Scientist: A tryptophan on one of the target's helices stands out at this site, beside a strand bearing proline and leucines. The target is a bacterial GDP-mannose pyrophosphatase: MSSWQTLESKTVYENPWMRVREDQVINPAGNPALYGVVEFKNRGVGIVPLHADGSITLVRQTRYATGCNSSLELPEGGCPHGENWFDTARRELQEETGLLAEAIEPLLLGFHVSNSITNETGALFVATGLSQAEQLLEESEDITVERHPFDDVLQMVKSGIITDGYTIMGILCLAVERSRFGL

The starting design is a 63-residue minibinder: SDRIEALLNSDDDESYFKKLSELIEEETDEFLEEVKKYFPDVETREDAINALMEYRFEVVSEQ

In silico complex, binder last:
Amino acid sequence: MSSWQTLESKTVYENPWMRVREDQVINPAGNPALYGVVEFKNRGVGIVPLHADGSITLVRQTRYATGCNSSLELPEGGCPHGENWFDTARRELQEETGLLAEAIEPLLLGFHVSNSITNETGALFVATGLSQAEQLLEESEDITVERHPFDDVLQMVKSGIITDGYTIMGILCLAVERSRFGL
Amino acid sequence: SDRIEALLNSDDDESYFKKLSELIEEETDEFLEEVKKYFPDVETREDAINALMEYRFEVVSEQ
Repeated sequence: MSSWQTLESKTVYENPWMRVREDQVINPAGNPALYGVVEFKNRGVGIVPLHADGSITLVRQTRYATGCNSSLELPEGGCPHGENWFDTARRELQEETGLLAEAIEPLLLGFHVSNSITNETGALFVATGLSQAEQLLEESEDITVERHPFDDVLQMVKSGIITDGYTIMGILCLAVERSRFGL
Repeated sequence: SDRIEALLNSDDDESYFKKLSELIEEETDEFLEEVKKYFPDVETREDAINALMEYRFEVVSEQ
């Protein structure tokens, strides 16, 4: 049972990737309030490409929203509603890194990225049994591919060099599950 | 009711995905057949897990 009540909901902005709505609500204290929500049109997927020697493939790119010119991240992408999550994981892995995987395993399912402002739901997977195929970058992408020992990536997360939320969560979840993945 | 039925009847995202993660963590050899009782068209473990993930989104959109 929700302690919130929605009185009215209004779309105030929309583009191909997101919709912003402005709701008139009764909050848990019983007061009228305005609540803004950013709705993403795709679900989020991150993939940890784990090599047999314990190294991880990452991508480096620029990120307009944060102004970061050199963001080191997991391969990531949007999962349109109705697309199989595992198909999205394989597609984004190959498109961004050129890697194919024999196995895709769930690592963290159904998390919210920032639940006070957005309904985005994400999932993280580990890809193993990796082999190289063709990278299929879009014209607008400036992605470069790097391969790092897992412990170096973990240290970059712990020291704040890596700032991407999906990447931080994926590396920390993998650290928690080291024995499951032979690390 | 069984563990798949208990999952499908969960009231919110937190309960749902926690139970799903527990099912995967404690996965048995019967997992695929258990899921097929509710999703007869799944043929692989990945499709079964995907169907369980998608179920939560379908229920929310129908409400």

How do they meet?

Colleague: All structures and binding effects here are computed predictions, with no experimental measurement behind them. The binder's fourth helix covers that tryptophan, Trp85, and its neighbor Phe86, while its second helix lies against target Pro106, Leu109 and Gly110. Each step is compared with the reference, the best design so far.

Scientist: Does Asp2Glu/Ala6Glu/Ser21Met/Ser61Ala outperform the starting design at binding?

Colleague: Yes, it is predicted to, and it becomes the reference. Ser21 has no steady contact, whereas methionine reaches from the second helix to target Pro106, Leu107 and Leu109. The other three substitutions stay clear of the target, so covering this hydrophobic patch is the likeliest explanation, though it isn't isolated.

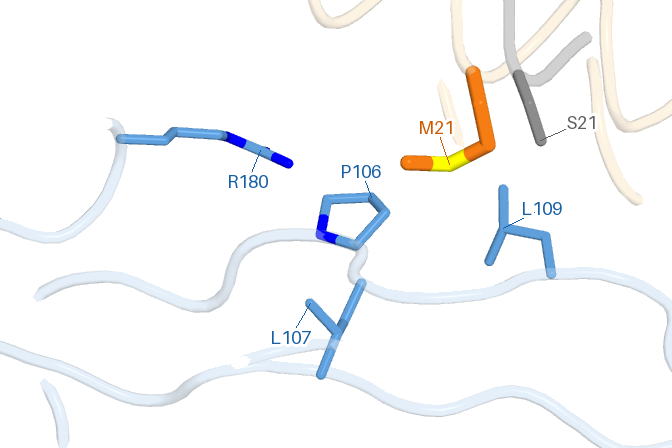
Ser21Met beside target Pro106, Leu107 and Leu109, with the old side chain gray, the new one orange and target residues blue. Dashes in these pictures mark polar contacts in a single prediction; the discussion ignores those that don't recur across predictions.

Scientist: Does Phe17Ser/Met21Leu/Ile24Trp/Asn50Tyr cost us anything in binding?

Colleague: Yes, the predicted loss is large, and no reliable binding arrangement emerges. In the reference, binder Phe17, Met21 and Ile24 cover the target's hydrophobic strand, and Asn50 hydrogen-bonds to the Trp85 backbone. Serine may leave a gap and the new rings may crowd the interface, but we can't separate those effects.

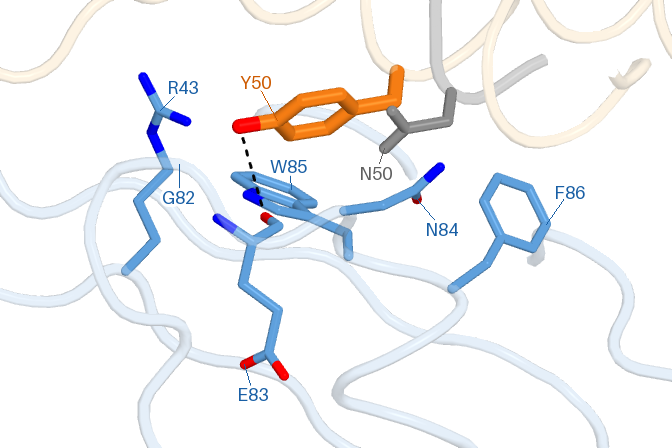
Asn50Tyr near target Asn84, Trp85 and Phe86.

Scientist: Does Arg45Tyr/Ile49Phe compromise recognition of the target?

Colleague: Yes, severely in the prediction, which again leaves the binder's placement uncertain. On the fourth helix, Arg45 forms a salt bridge with target Glu105, and Ile49 sits against target Phe86 and Pro106. Tyrosine lacks the charge, and phenylalanine may be too bulky.

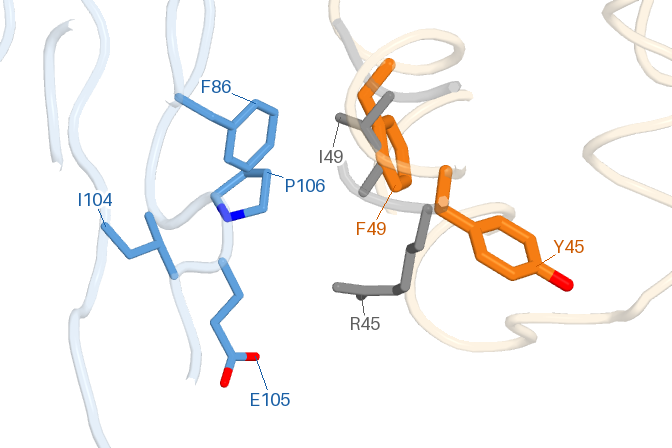
Arg45Tyr/Ile49Phe near target Phe86, Glu105 and Pro106.

Scientist: Does Ser15Glu/Lys18Ala/Ile24Val/Asn50Ser bind better than the reference?

Colleague: No, it is expected to bind far worse. Binder positions 15 and 18 make no contact either way, and Val24 still touches target Pro106 while adding Leu109. Ser50 keeps the backbone hydrogen bond but no longer reaches target Phe86, and binder Ile49 loses Pro106. Looser packing along the fourth helix may be responsible.

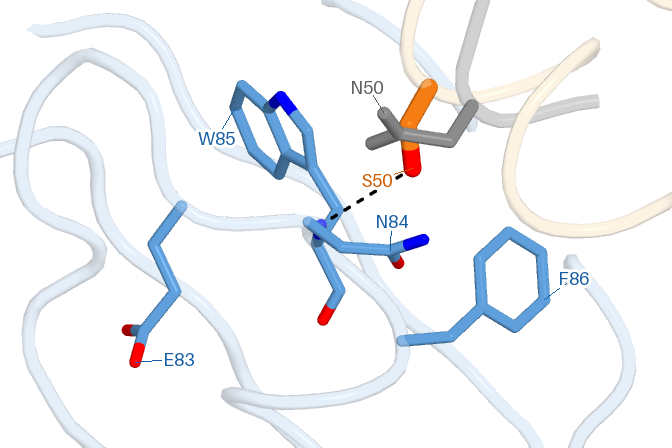
Asn50Ser beside target Asn84, Trp85 and Phe86.

Scientist: Is there a binding cost to Met21Gln/Arg45Lys?

Colleague: Yes, a heavy predicted cost. Glutamine is about as long as methionine but polar, and only grazes the hydrophobic patch. Lys45 stays positive yet holds no steady bridge to target Glu105, perhaps lacking arginine's reach and broad hydrogen-bonding tip.

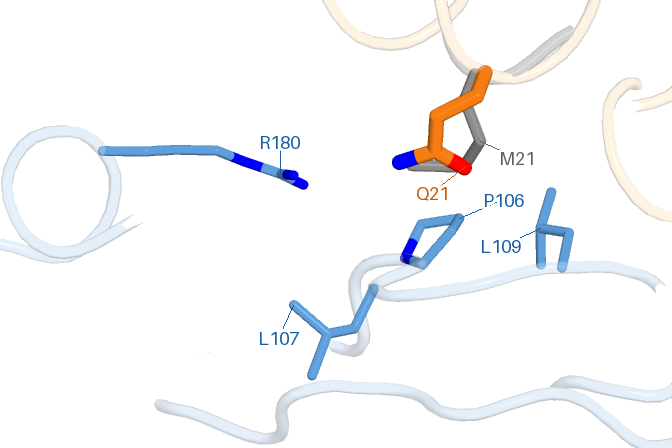
Met21Gln beside target Pro106, Leu107, Leu109 and Arg180.

Scientist: Does recognition suffer with Met21Ser/Ile24Val/Glu25Lys/Ala61Ser?

Colleague: Yes, modelled recognition declines. Binder Glu25 sits near the like-charged target Glu177, and lysine turns that into a salt bridge. Val24 keeps target Pro106 and position 61 touches nothing, but Ser21 gives up all of methionine's packing, which probably outweighs the new bridge.

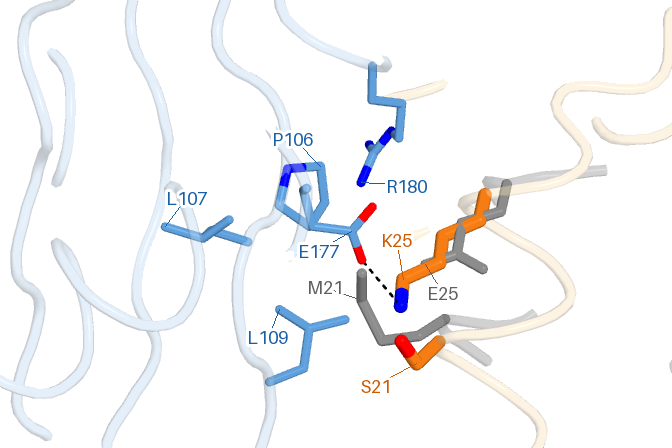
Met21Ser/Glu25Lys with target Pro106, Leu107, Leu109, Glu177 and Arg180.

Scientist: Does Ile24Leu/Glu46Asp/Asn50Asp beat the reference?

Colleague: No, its predicted binding is weaker. Leu24 still meets target Pro106, and Asp46 retains both the Phe86 contact and the salt bridge to target Arg90. Asp50 keeps the backbone hydrogen bond but, like serine, loses Phe86. That loss, or the added charge at the interface, could contribute.

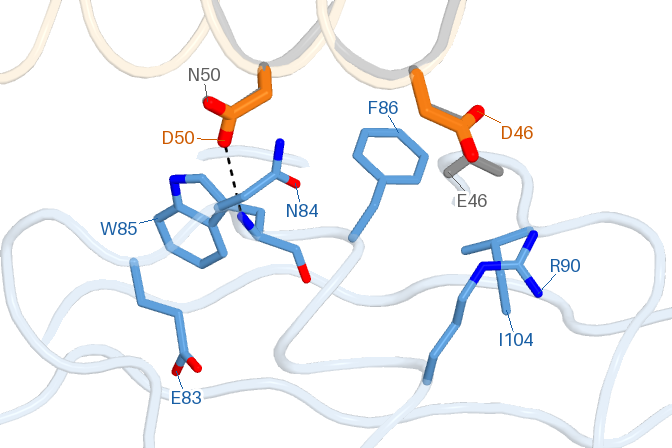
Glu46Asp/Asn50Asp near target Asn84, Trp85, Phe86 and Arg90.

Scientist: Do we give up any binding with Phe17Tyr/Lys19Glu/Tyr38Glu?

Colleague: Yes, the prediction shows a loss. Tyr17 rests on target Leu109 and Gly110 just as phenylalanine does, and binder positions 19 and 38 touch the target neither before nor after. The contacts don't explain this result.

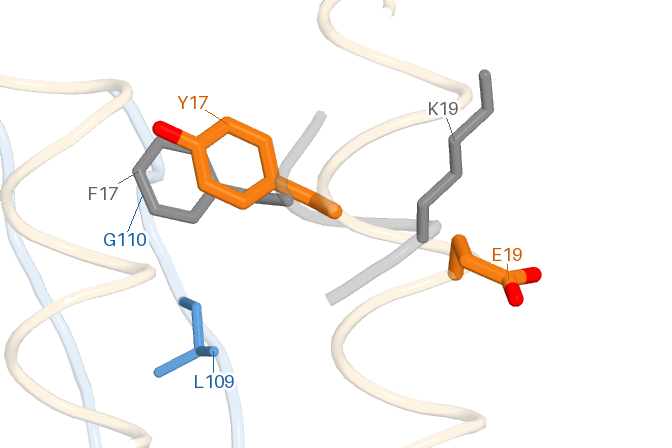
Phe17Tyr/Lys19Glu, with target Leu109 and Gly110.

Scientist: Does Phe17Ala/Glu25Lys/Glu46Asp/Phe57Ile impair recognition?

Colleague: Yes, it is predicted to. Ala17 no longer reaches target Leu109 and Gly110, and Ile57 contacts that pair instead of target Trp85 and Thr121. Lys25 bridges to Glu177 and Asp46 keeps its partners, so removing two aromatic rings looks the likelier cause.

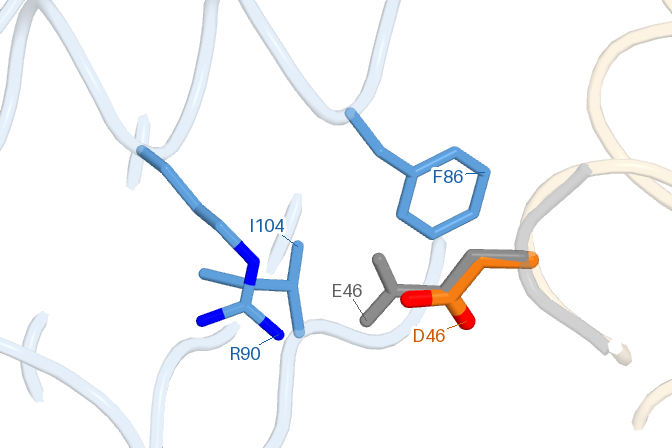
Glu46Asp beside target Phe86, Arg90 and Ile104.

Scientist: Does Glu25Ser/Glu46Lys/Glu54Lys outdo the reference at binding?

Colleague: No, it falls far short in the prediction, with no dependable bound position. Binder Glu46 and Glu54 pair with target Arg90 and Arg43. Lysines would replace both attractions with repulsion, presumably overwhelming any relief from removing the acid near target Glu177.

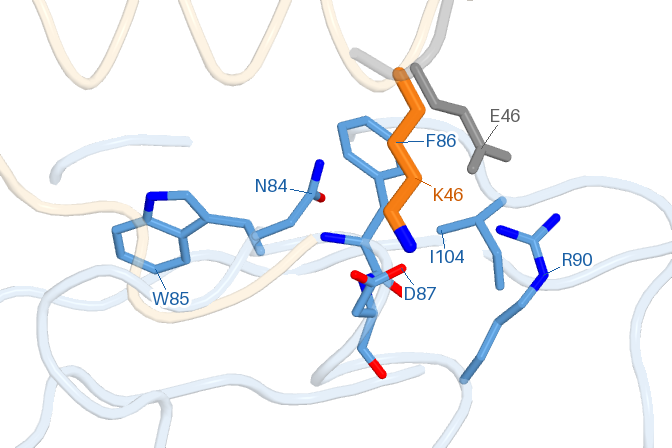
Glu46Lys laid onto the earlier design's pose, near target Phe86 and Arg90.

Scientist: Does Arg45Gln/Met53Ala/Glu54Asn cost us binding?

Colleague: Yes, computed binding drops sharply. The neutral amides lose the salt bridges to target Glu105 and Arg43, although Asn54 still hydrogen-bonds to Trp85. Met53 lies across target Trp85 and Leu109, while alanine hardly reaches the tryptophan. A new hydrogen bond from binder Glu58 to target His81 apparently can't compensate.

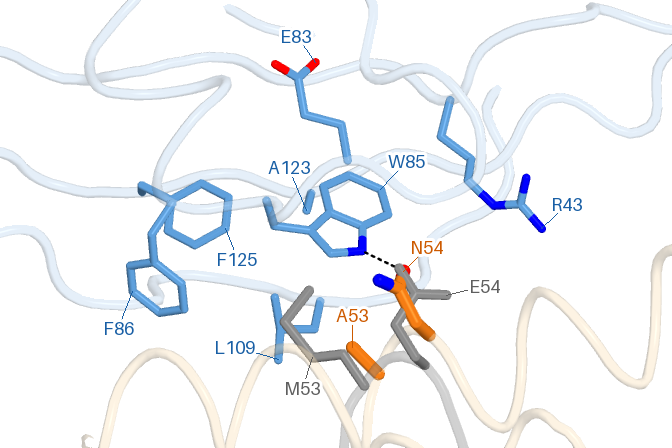
Met53Ala/Glu54Asn near target Arg43, Trp85 and Leu109.

Scientist: Is recognition compromised by Phe17Leu/Arg45Ala?

Colleague: Yes, the predicted damage is large. Leu17 keeps target Leu109 but loses Gly110, where a flat ring may lie more closely against the backbone. Ala45 offers target Glu105 nothing. Either could matter.

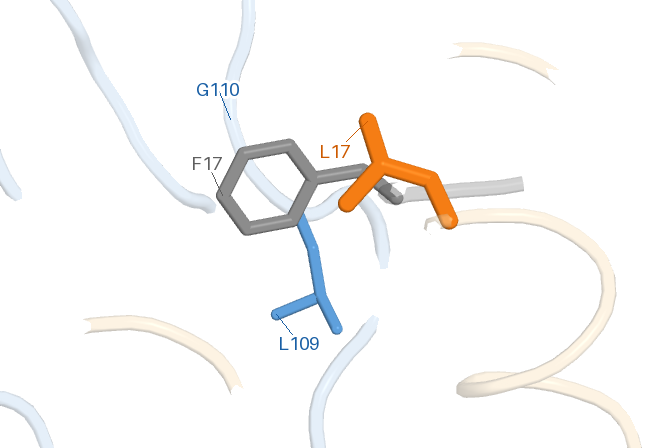
Phe17Leu beside target Leu109 and Gly110.

Scientist: Does Arg45Trp/Glu54Arg/Phe57His bind more strongly than the reference?

Colleague: No, it is modelled as weaker. The bridges to target Glu105 and Arg43 vanish, with Trp45 now against Pro106 and Arg54 against Gly82, and binder Ile24 loses Pro106. His57 stays on target Trp85 and adds hydrogen bonds to Arg43, Leu109 and Thr121. These and other new contacts may cushion the loss.

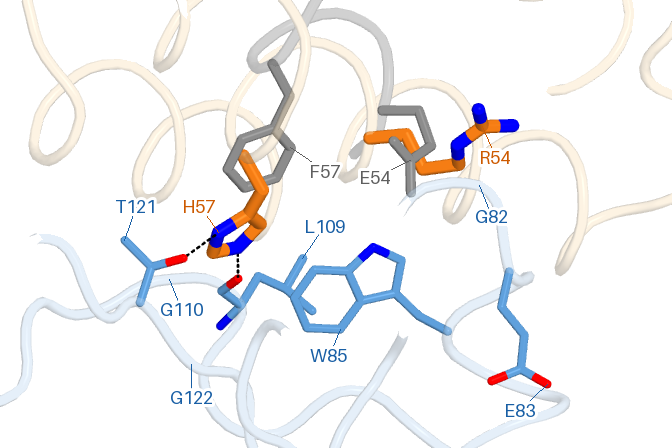
Glu54Arg/Phe57His near target Gly82, Trp85, Leu109 and Thr121.

Scientist: Do we pay anything in binding for Met21Val/Ile24Gln/Arg45Lys?

Colleague: Yes, a great deal by the prediction. The shorter Val21 reaches only target Leu109, Gln24 puts a polar group against Pro106, and Lys45 again misses Glu105. Thinner hydrophobic cover and the missing bridge plausibly add up.

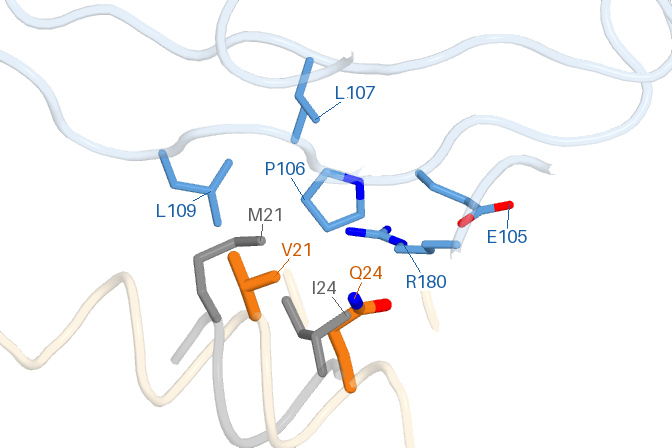
Met21Val/Ile24Gln along target Pro106, Leu107 and Leu109.

Scientist: Does Lys18Ala/Glu25Lys/Arg56Gly compromise recognition?

Colleague: No, predicted recognition improves, and this becomes the reference. Lys25 replaces repulsion from target Glu177 with a salt bridge and lies against Arg180. Binder positions 18 and 56 remain out of contact, while Phe57 gains target Gly110. The charge reversal probably helps now that binder Phe17, Met21 and Phe57 are all intact, though it isn't tested alone.

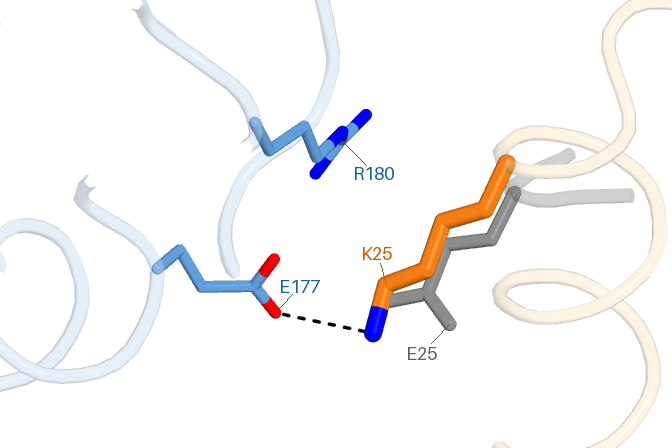
Glu25Lys beside target Glu177 and Arg180.

Scientist: Does Ile24Val/Glu27Ser outperform this reference?

Colleague: No, they are predicted to perform alike, so the reference stays. Val24 preserves the contact with target Pro106. Ser27, in a binder loop, removes a negative charge near target Glu105 without evident benefit. Valine seems tolerable, so it is a less likely cause of the earlier losses.

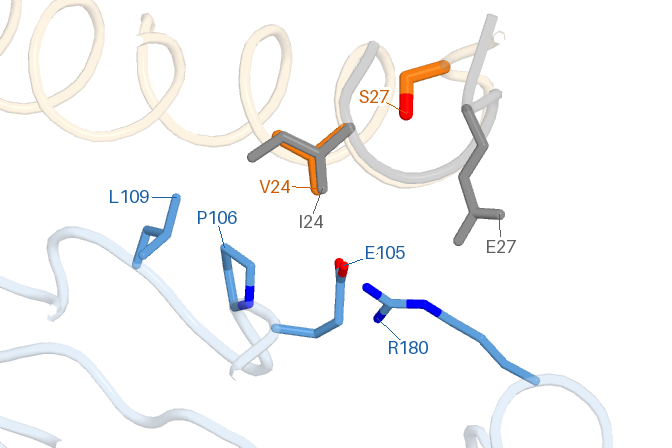
Ile24Val/Glu27Ser near target Glu105, Pro106 and Leu109.

Scientist: Does Lys25Thr/Glu46Lys/Asp47Gln/Asn50Arg carry a binding cost?

Colleague: Yes, a steep predicted one, and the binder has no convincing placement. The substitutions remove the charges that pair with target Glu177 and Arg90, and alter the hydrogen-bond partners of target Asn84 and Trp85. Lys46 may repel Arg90, and arginine may not fit where Asn50 sits.

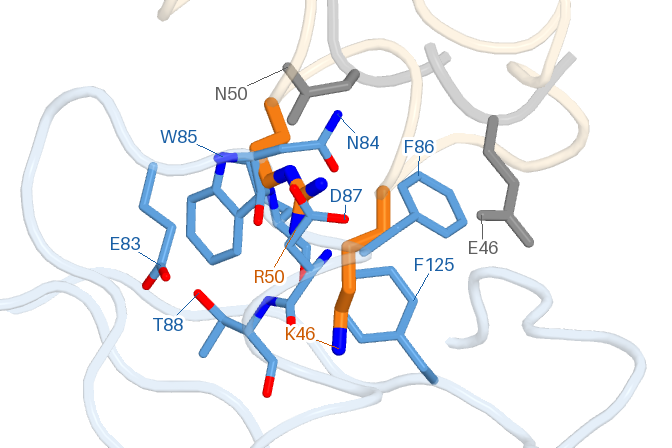
Glu46Lys/Asn50Arg laid onto the earlier design's pose, near target Asn84, Trp85 and Phe86.

Scientist: Does Asp13Pro/Glu14Gln weaken recognition?

Colleague: No, it is predicted to improve, and both substitutions are kept. Neither position touches the target, before or after. Elsewhere, binder Glu54, Phe57 and Glu58 gain packing against target Trp85, Gly122 and His81 respectively, while binder Asp47 loses its hydrogen bond to Asn84. Proline might steady the start of the second helix, but direct contacts offer no explanation.

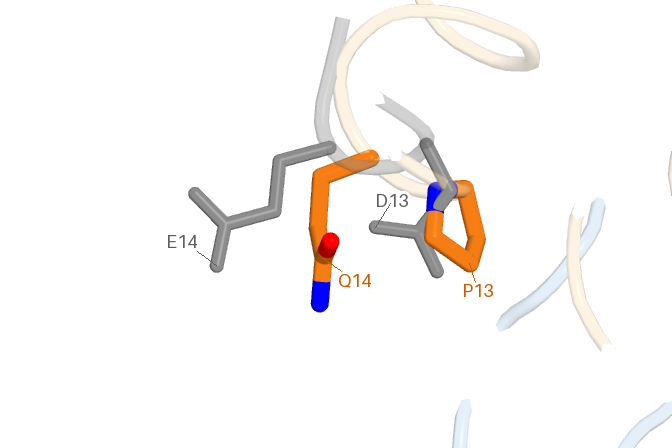
Asp13Pro/Glu14Gln, with no target residue close enough to draw.

Scientist: Which design comes out best overall?

Colleague: That one, with a confidently modelled interface and far better predicted binding than the start. It carries Asp2Glu/Ala6Glu/Asp13Pro/Glu14Gln/Lys18Ala/Ser21Met/Glu25Lys/Arg56Gly/Ser61Ala, giving this sequence: SERIEELLNSDDPQSYFAKLMELIKEETDEFLEEVKKYFPDVETREDAINALMEYGFEVVAEQ

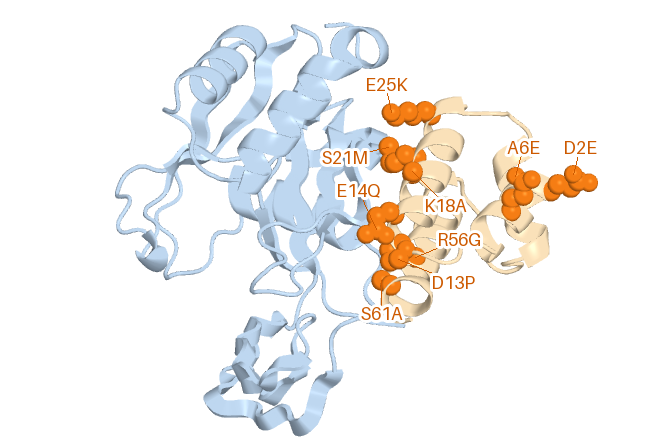
The whole final complex, with the target pale blue, the binder pale orange and side chains that differ from the start as orange spheres.

Scientist: So what does this target want from a binder?

Colleague: The predictions favor a well-filled hydrophobic center. Binder Phe17, Leu20, Met21 and isoleucine or valine at 24 cover the target from Pro106 to Gly110. Binder Ile49, Met53 and Phe57 cover target Phe86 and Trp85, with the compact, neutral Asn50 bonding to the backbone there.

Around that center they favor complementary charges: binder Lys25 for target Glu177, Arg45 for Glu105, Glu46 for Arg90, and Glu54 and Glu58 for Arg43. Every step replacing Arg45 fares worse, even with lysine.

Since substitutions come in groups, individual roles remain inferences. Still, the predictions argue against smaller or more polar side chains at binder positions 17, 21, 53 and 57, extra bulk at 49 and 50, and positive charges facing target Arg43 and Arg90.